Variants of an antibody Fv against a UPF0033 domain-containing protein

The starting design was an antibody Fv modelled against a UPF0033 domain-containing protein from Eubacteriales, with its light chain lying mainly along one target helix and its heavy chain reaching toward another. All structures were generated computationally, and effects on binding were predicted from those interfaces rather than measured.

Target sequence: MIDARGLSCPQPVLLIKSAVEKTHESQYTLLTDNMPCVENVCRFAKSAGYEAEYKKQNEEEFLVTLTRK

Starting design: VH: EVQLVQSGAEVKKPGSSVKVSCKASGYTYTYYSMHWVRQAPGQGLEWIGEIESSYDKTNYNQKFKDRATLTVDKSTSTAYMELSSLRSEDTAVYYCARHYYDDELGEEKFIWGQGTLVTVSS VL: DIQMTQSPSSVSASVGDRVTITCKASQGIIFFLAWYQQKPGKSPKLLIYAADNLQSGVPSRFSDSGSGTDFTLTISSLQPEDFATYFCQQFKRSPYTFGGGTKVEIK

The two are predicted to dock like this:
Amino acid sequence: MIDARGLSCPQPVLLIKSAVEKTHESQYTLLTDNMPCVENVCRFAKSAGYEAEYKKQNEEEFLVTLTRK
Amino acid sequence: EVQLVQSGAEVKKPGSSVKVSCKASGYTYTYYSMHWVRQAPGQGLEWIGEIESSYDKTNYNQKFKDRATLTVDKSTSTAYMELSSLRSEDTAVYYCARHYYDDELGEEKFIWGQGTLVTVSS
Amino acid sequence: DIQMTQSPSSVSASVGDRVTITCKASQGIIFFLAWYQQKPGKSPKLLIYAADNLQSGVPSRFSDSGSGTDFTLTISSLQPEDFATYFCQQFKRSPYTFGGGTKVEIK
Repeated sequence: MIDARGLSCPQPVLLIKSAVEKTHESQYTLLTDNMPCVENVCRFAKSAGYEAEYKKQNEEEFLVTLTRK
Repeated sequence: EVQLVQSGAEVKKPGSSVKVSCKASGYTYTYYSMHWVRQAPGQGLEWIGEIESSYDKTNYNQKFKDRATLTVDKSTSTAYMELSSLRSEDTAVYYCARHYYDDELGEEKFIWGQGTLVTVSS
Repeated sequence: DIQMTQSPSSVSASVGDRVTITCKASQGIIFFLAWYQQKPGKSPKLLIYAADNLQSGVPSRFSDSGSGTDFTLTISSLQPEDFATYFCQQFKRSPYTFGGGTKVEIK
């Protein structure tokens, strides 16, 4: 799981992009406290061959899950 | 592509305030962060703060938190930076810079305005 | 605050030379670093964003390396148009601080 809380866009996208390029895993999770960053991570996921979904964990936090295919 | 046009140069007296505008033109994204940075004559760059457009969330350099105010008027696509209690050391060129992700190019964009000279003198 | 120590403060080099510029962060910033070029009287121009993300339209002679705290911008073959001041900026943690700059002069 990538913890991106406290980061502004585009930092969360850059973290997940780096992880995907290095490890090539079938699933990643990312935690953020910024809805625009959720949207940007989801756009990246689509371009990188992942399906993305997110859940609002509480008032301030979002958990994003990337799954290959 | 986004272009940022800033308001004109200003001459101010110590103790007063200045409000610099930064108008976006061309294609504009609904999501972006607008950053404000200043550069004193012959010196380096100093980050003032940012405002996130979707939720108007601000994040200030603590050095400026009591004197700087960042706002966005979405109806005119214009961001504002107001700096109060001006002193001579606030003389600088003030830049706006818009950060956004261009999903068609697959790259981060960080587009700068042309700068606004603010001179603070007695 | 994360301090960015940039060196050298200036360098004189000939066209065709390899020029290296170093930024050191006082705390780990992973790869959250940007490199800018600024010519006199102009606003900064982003060159490289977050490790090896060369911006569209930036010549391939510009590259960077490093992670964590130590970062390097390299100009592999200096050209006359590369006369400028270069800055790094960390964007790991607010305030997003800049290095002090490196003035590159062409002999």

Residues were numbered sequentially along each chain, without an antibody numbering scheme. Light-chain Phe31, Phe32, Tyr49, Ala50 and Phe91 gathered around target Leu14, while light-chain Tyr96 hydrogen-bonded to target Ser8. Heavy-chain Glu52 and Tyr55 rested against target Pro36, heavy-chain His99 and Glu108 met target Pro10, and heavy-chain Asp103 formed a salt bridge with target Arg43.

The first mutant, light-chain p.Phe32Trp, enlarged a CDR-L1 ring that lay against target Gln11, Leu14 and Leu15. Introducing it lowered the predicted affinity, and the starting design remained the current lead. The mutant could not be placed reliably on the target, so it was only an inference that the indole was too bulky for this site.

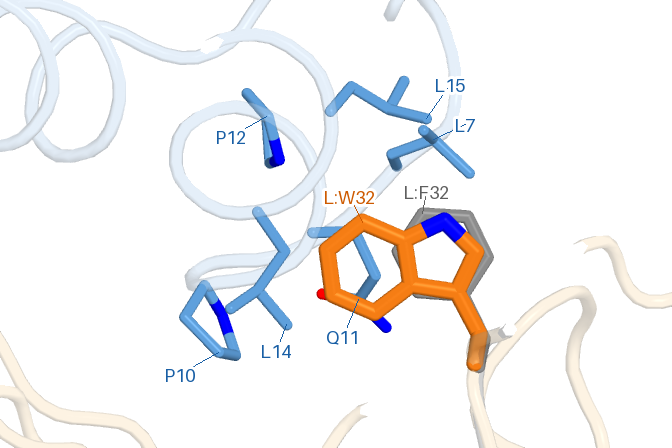
Light-chain p.Phe32Trp is overlaid on the earlier pose, with the old side chain gray, the new one orange and target residues, including Gln11, Leu14 and Leu15, blue. The close-ups each come from a single predicted structure, whose polar contacts are dashed; some don't hold up in repeat predictions, and the text doesn't count them.

Heavy-chain p.Tyr31Phe/light-chain p.Phe91Asp altered a tyrosine that grazed target Asn40 and a phenylalanine that contacted target Gln11 and Leu14, with a backbone hydrogen bond to the former. The variant showed poorer predicted binding and was set aside. No dependable pose emerged. Placing a carboxylate beside a leucine was plausibly costly, although the two mutations were not separated.

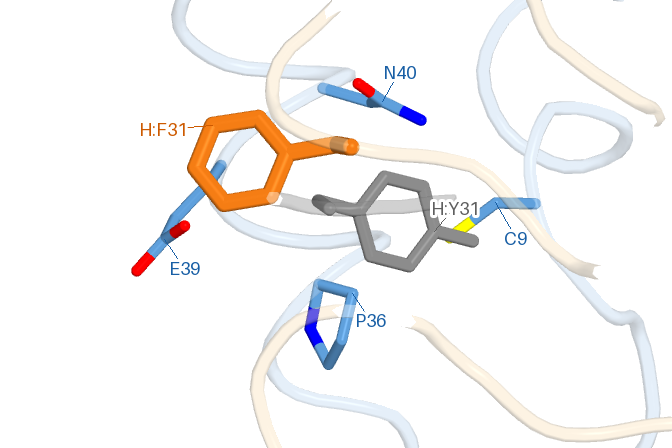
Heavy-chain p.Tyr31Phe is shown with target Cys9, Pro36, Glu39 and Asn40.

Heavy-chain p.Tyr29Phe removed the hydroxyl from a CDR-H1 residue that had no lasting contact with the target. The computed verdict on binding was neutral, and the current lead was kept. Phenylalanine likewise found no stable partner, which probably explained the indifference.

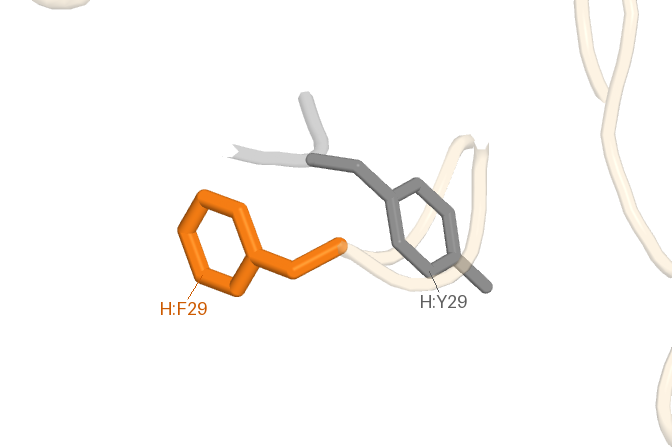
Heavy-chain p.Tyr29Phe is shown with no target residue near enough to draw.

In CDR-H2, heavy-chain p.Ser54Asn/p.Tyr55Phe changed a serine at the fringe of target Pro36 and a tyrosine lying on target Met35 and Pro36. The predicted outcome for target engagement was essentially no change, and the pair was not adopted. The asparagine hydrogen-bonded to target Glu39, and the phenylalanine preserved the ring's contacts. The new bond may have done little more than replace bonds to water.

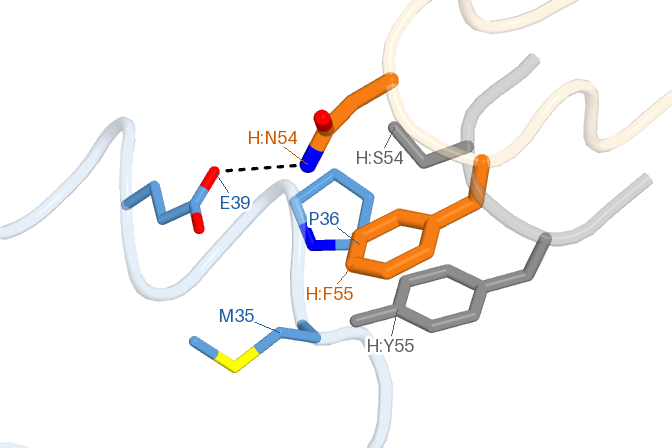
Heavy-chain p.Ser54Asn/p.Tyr55Phe is shown with target Met35, Pro36 and Glu39.

Light-chain p.Phe32Tyr added a hydroxyl to the ring seated on target Gln11, Leu14 and Leu15. Modelling suggested that the binder lost affinity, so the mutation was dropped. No trustworthy pose was available to explain why, but the losses with both tyrosine and tryptophan implied a site with little tolerance for added size or polarity.

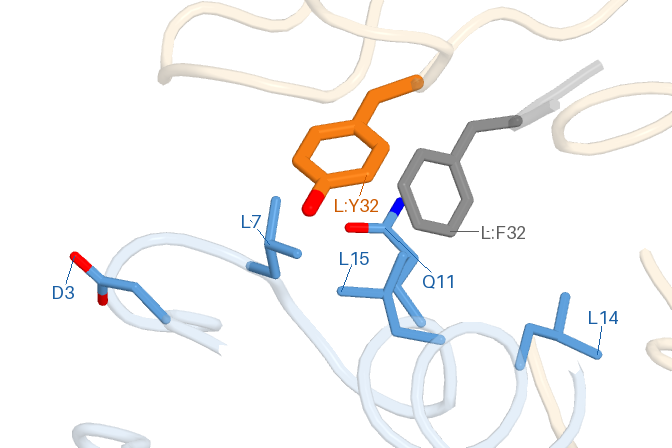
Light-chain p.Phe32Tyr is shown with target residues including Gln11, Leu14 and Leu15.

Heavy-chain p.Glu108Ala shortened an acidic CDR-H3 residue that leaned on target Pro10. Scoring placed its predicted binding above that of the current lead, which it replaced. The alanine contacted target Leu14. Elsewhere, heavy-chain Ser33 gained a hydrogen bond to the backbone of target Cys9, and heavy-chain Tyr101 settled against target Val13 and Lys17. Removing a charge from this largely nonpolar patch probably let the loop fit more closely.

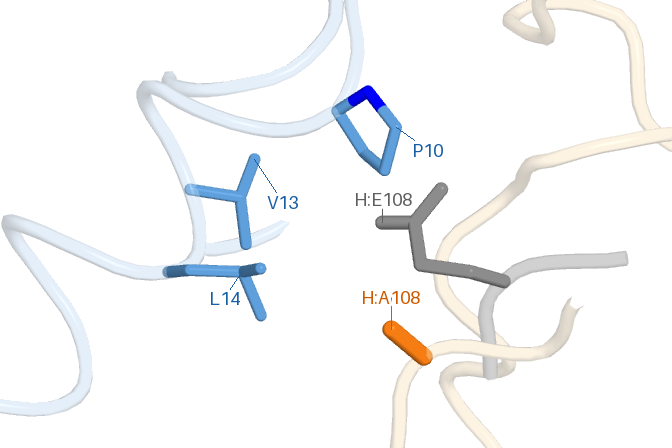
Heavy-chain p.Glu108Ala is shown with target Pro10, Val13 and Leu14.

Heavy-chain p.Ser33Trp/light-chain p.Lys92Tyr replaced the serine now bonded to target Cys9 and a CDR-L3 lysine that only brushed target Leu7. Introducing the pair raised the predicted affinity, and both mutations were carried forward. The tryptophan spread across target Ser8, Asn34 and Pro36 and hydrogen-bonded to Asn34, while the tyrosine covered target Leu7. Heavy-chain Tyr29 and Tyr31 reached target Arg43 and Met35, respectively, and heavy-chain Tyr101 gained a backbone hydrogen bond to target Asn40. Broader aromatic packing apparently outweighed the loss of the heavy-chain Asp103 salt bridge and of the contact between light-chain Phe31 and target Leu15, though neither mutation could be credited alone.

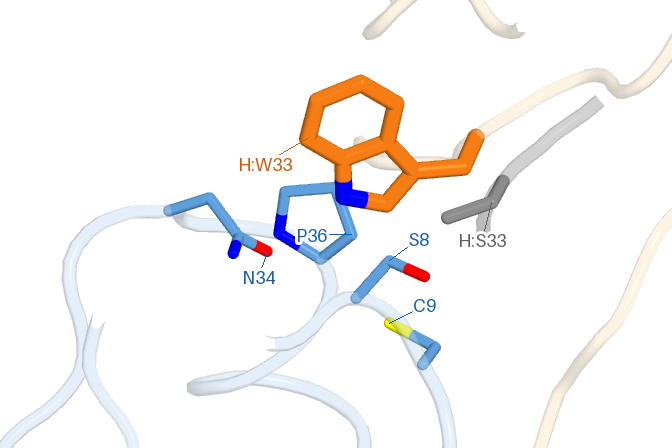
Heavy-chain p.Ser33Trp is shown with target Ser8, Cys9, Asn34 and Pro36, the old binder overlaid on the new pose.

Heavy-chain p.Tyr101Trp enlarged a CDR-H3 residue that rested on target Val13 and Phe44 and made backbone hydrogen bonds to target Asn40 and Arg43. The variant showed about the same predicted binding and was not retained. Tryptophan kept those interactions and added packing against target Lys17 and Asn40, suggesting that tyrosine already supplied most of the useful surface.

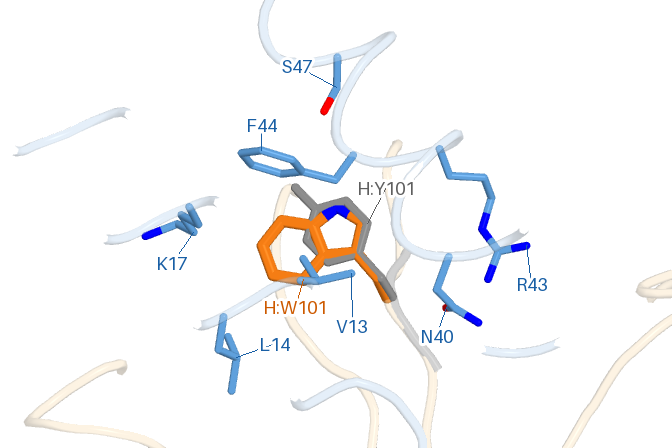
Heavy-chain p.Tyr101Trp is shown with target residues including Val13, Lys17, Asn40 and Phe44.

Heavy-chain p.Tyr101Arg/light-chain p.Phe91Leu exchanged the same tyrosine, on target Val13 and Phe44, together with the phenylalanine on target Gln11 and Leu14. The computed verdict on binding was strongly unfavorable, and the current lead stood. The arginine kept only the contact with target Phe44, and the leucine only the backbone hydrogen bond to target Gln11. Although heavy-chain Tyr55 gained contact with target Met35, losing aromatic packing from both chains probably dominated, with each mutation's share unresolved.

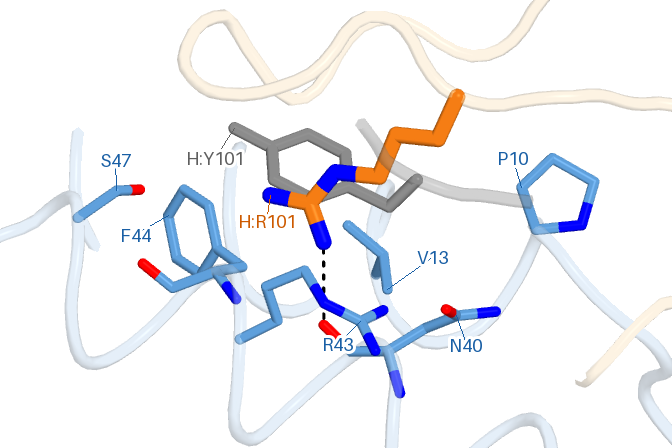
Heavy-chain p.Tyr101Arg is shown with target residues including Val13, Asn40, Arg43 and Phe44.

Heavy-chain p.Phe110Met substituted a flexible side chain for a CDR-H3 ring that sat against target Pro10. The predicted outcome for engagement was a loss, so phenylalanine stayed. Methionine made no persistent contact, and heavy-chain His99 met the proline instead. Aromatic faces stack well on proline rings, and the histidine seemingly did not make up the difference.

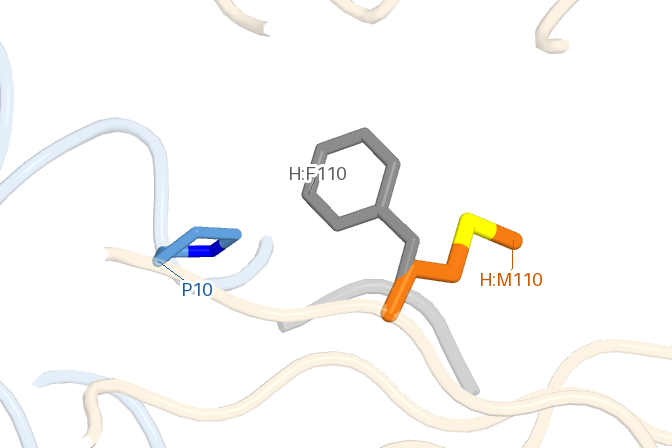
Heavy-chain p.Phe110Met is shown with target Pro10.

Heavy-chain p.Glu52Trp put an indole in place of the CDR-H2 glutamate touching target Pro36. Modelling suggested that the binder lost affinity, and the mutant was discarded. The tryptophan held no stable contact, heavy-chain Tyr31 left target Met35 and Pro36, and heavy-chain Trp33 lost its hydrogen bond to target Asn34. The bulky ring probably displaced its neighbors, at a cost not repaid by renewed contacts of heavy-chain Asp103 with target Arg43 and of light-chain Phe31 with target Leu15.

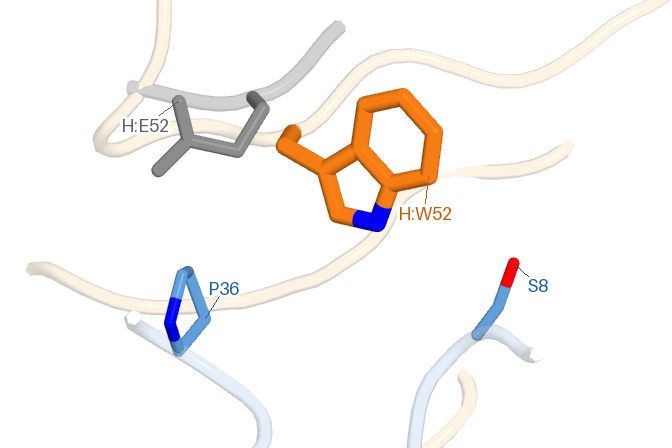
Heavy-chain p.Glu52Trp is shown with target Ser8 and Pro36.

Heavy-chain p.Asp103Ala trimmed the CDR-H3 aspartate that, in the current lead, touched target Arg43 without a salt bridge. Scoring placed the mutant higher in predicted binding, and it became the current lead. Alanine preserved the contact, while heavy-chain Tyr29 reached target Asn40 and heavy-chain Ser54 reached target Met35. An unpaired carboxylate is costly to strip of water, which may explain why a methyl group served better even beside an arginine.

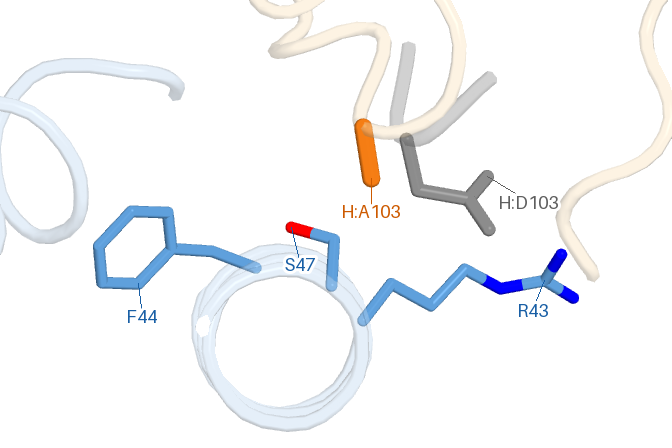
Heavy-chain p.Asp103Ala is shown with target Arg43, Phe44 and Ser47.

Heavy-chain p.Tyr29Asn/light-chain p.Arg93Tyr changed a tyrosine that by now lay across target Glu39, Asn40 and Arg43, and a CDR-L3 arginine that touched target Leu7 and hydrogen-bonded to the backbone of target Arg5. Introducing the pair lowered the predicted affinity, and neither mutation was kept. The asparagine retained target Glu39 and Arg43, hydrogen-bonding to the latter, but lost Asn40. The new tyrosine stayed on target Leu7 without the bond to Arg5, and heavy-chain Ser54 left target Met35. Either mutation could have been responsible.

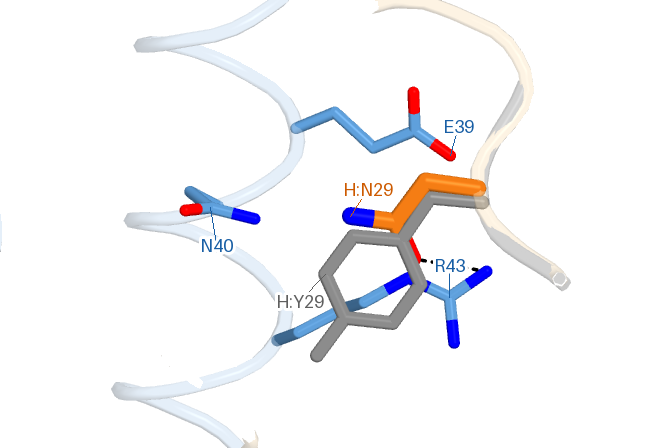
Heavy-chain p.Tyr29Asn is shown with target Glu39, Asn40 and Arg43.

Heavy-chain p.Tyr100Gly removed a CDR-H3 side chain that made only glancing contact with target Cys9, Pro10 and Asn40. The predicted outcome for engagement was a large loss, and the tyrosine was retained. Glycine merely skimmed target Pro10. Heavy-chain His99 and Tyr101 gained contact with that proline, as did heavy-chain Tyr55 with target Pro36, but heavy-chain Tyr29 came away from target Glu39, Asn40 and Arg43. The missing ring had probably braced the binding loops, and glycine's flexibility may have compounded its absence.

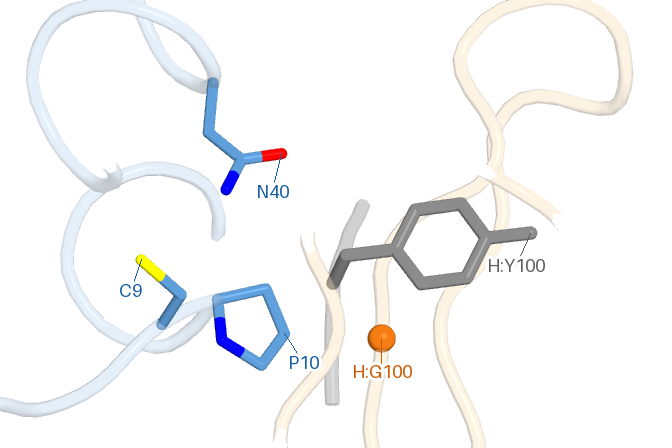
Heavy-chain p.Tyr100Gly is shown with target Cys9, Pro10 and Asn40.

Heavy-chain p.Glu50Ser shortened a CDR-H2 residue that hydrogen-bonded to target Ser8. Modelling suggested that the binder roughly retained its affinity, and the current lead was unchanged. The serine formed no consistent contact, so the original bond may have been worth about as much as it cost to bury the charge.

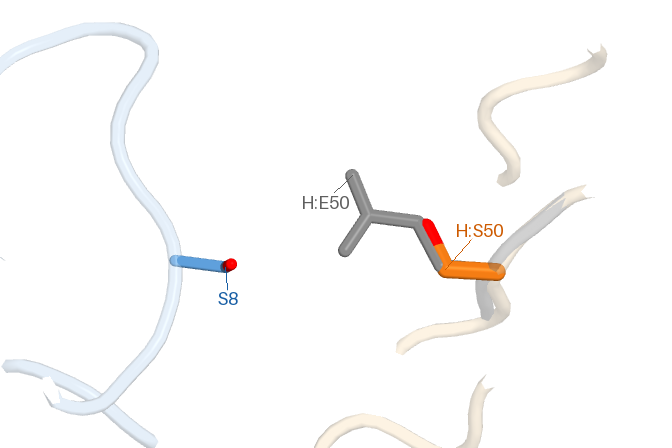
Heavy-chain p.Glu50Ser is shown with target Ser8.

The best design of the series carried heavy-chain p.Ser33Trp/p.Asp103Ala/p.Glu108Ala and light-chain p.Lys92Tyr. It ranked far above the starting design in predicted binding, and its interface was modelled with confidence.

Final design: VH: EVQLVQSGAEVKKPGSSVKVSCKASGYTYTYYWMHWVRQAPGQGLEWIGEIESSYDKTNYNQKFKDRATLTVDKSTSTAYMELSSLRSEDTAVYYCARHYYDAELGEAKFIWGQGTLVTVSS VL: DIQMTQSPSSVSASVGDRVTITCKASQGIIFFLAWYQQKPGKSPKLLIYAADNLQSGVPSRFSDSGSGTDFTLTISSLQPEDFATYFCQQFYRSPYTFGGGTKVEIK

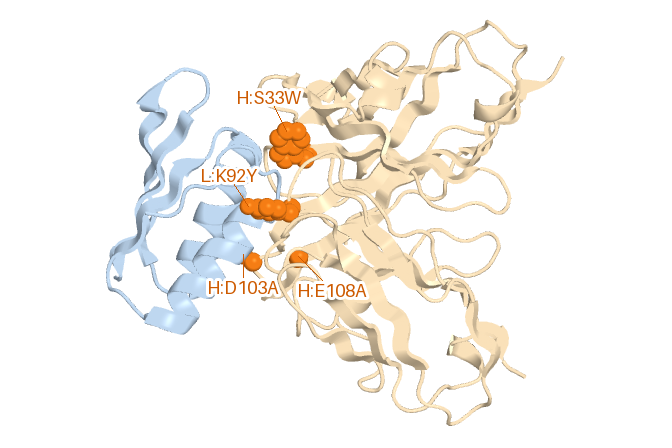
The final complex is shown with the target pale blue, the binder pale orange and the side chains that differ from the start as orange spheres.

Overall, the predictions favored aromatic cover over the target's nonpolar surface. Light-chain Phe32 and Phe91 served the helix bearing target Gln11 and Leu14, heavy-chain Phe110 covered target Pro10, and either tyrosine or tryptophan at heavy-chain position 101 spanned target Val13 and Phe44. Heavy-chain Trp33 and light-chain Tyr92, assessed only together, extended this cover to target Asn34 and Leu7. Heavy-chain Tyr29 and light-chain Arg93 were best kept as a pair, and heavy-chain Tyr100 appeared to provide support despite little direct contact. At heavy-chain positions 103 and 108, small, uncharged alanine was preferred to an acidic residue.

The predictions disfavored enlarging light-chain Phe32, placing a bulky ring at heavy-chain position 52, and removing rings that met the target or seemed to brace the loops. Variants that gained or lost a side-chain hydrogen bond at heavy-chain position 54 or 50 ranked about level, suggesting that well-fitted packing mattered more to this target than those polar contacts.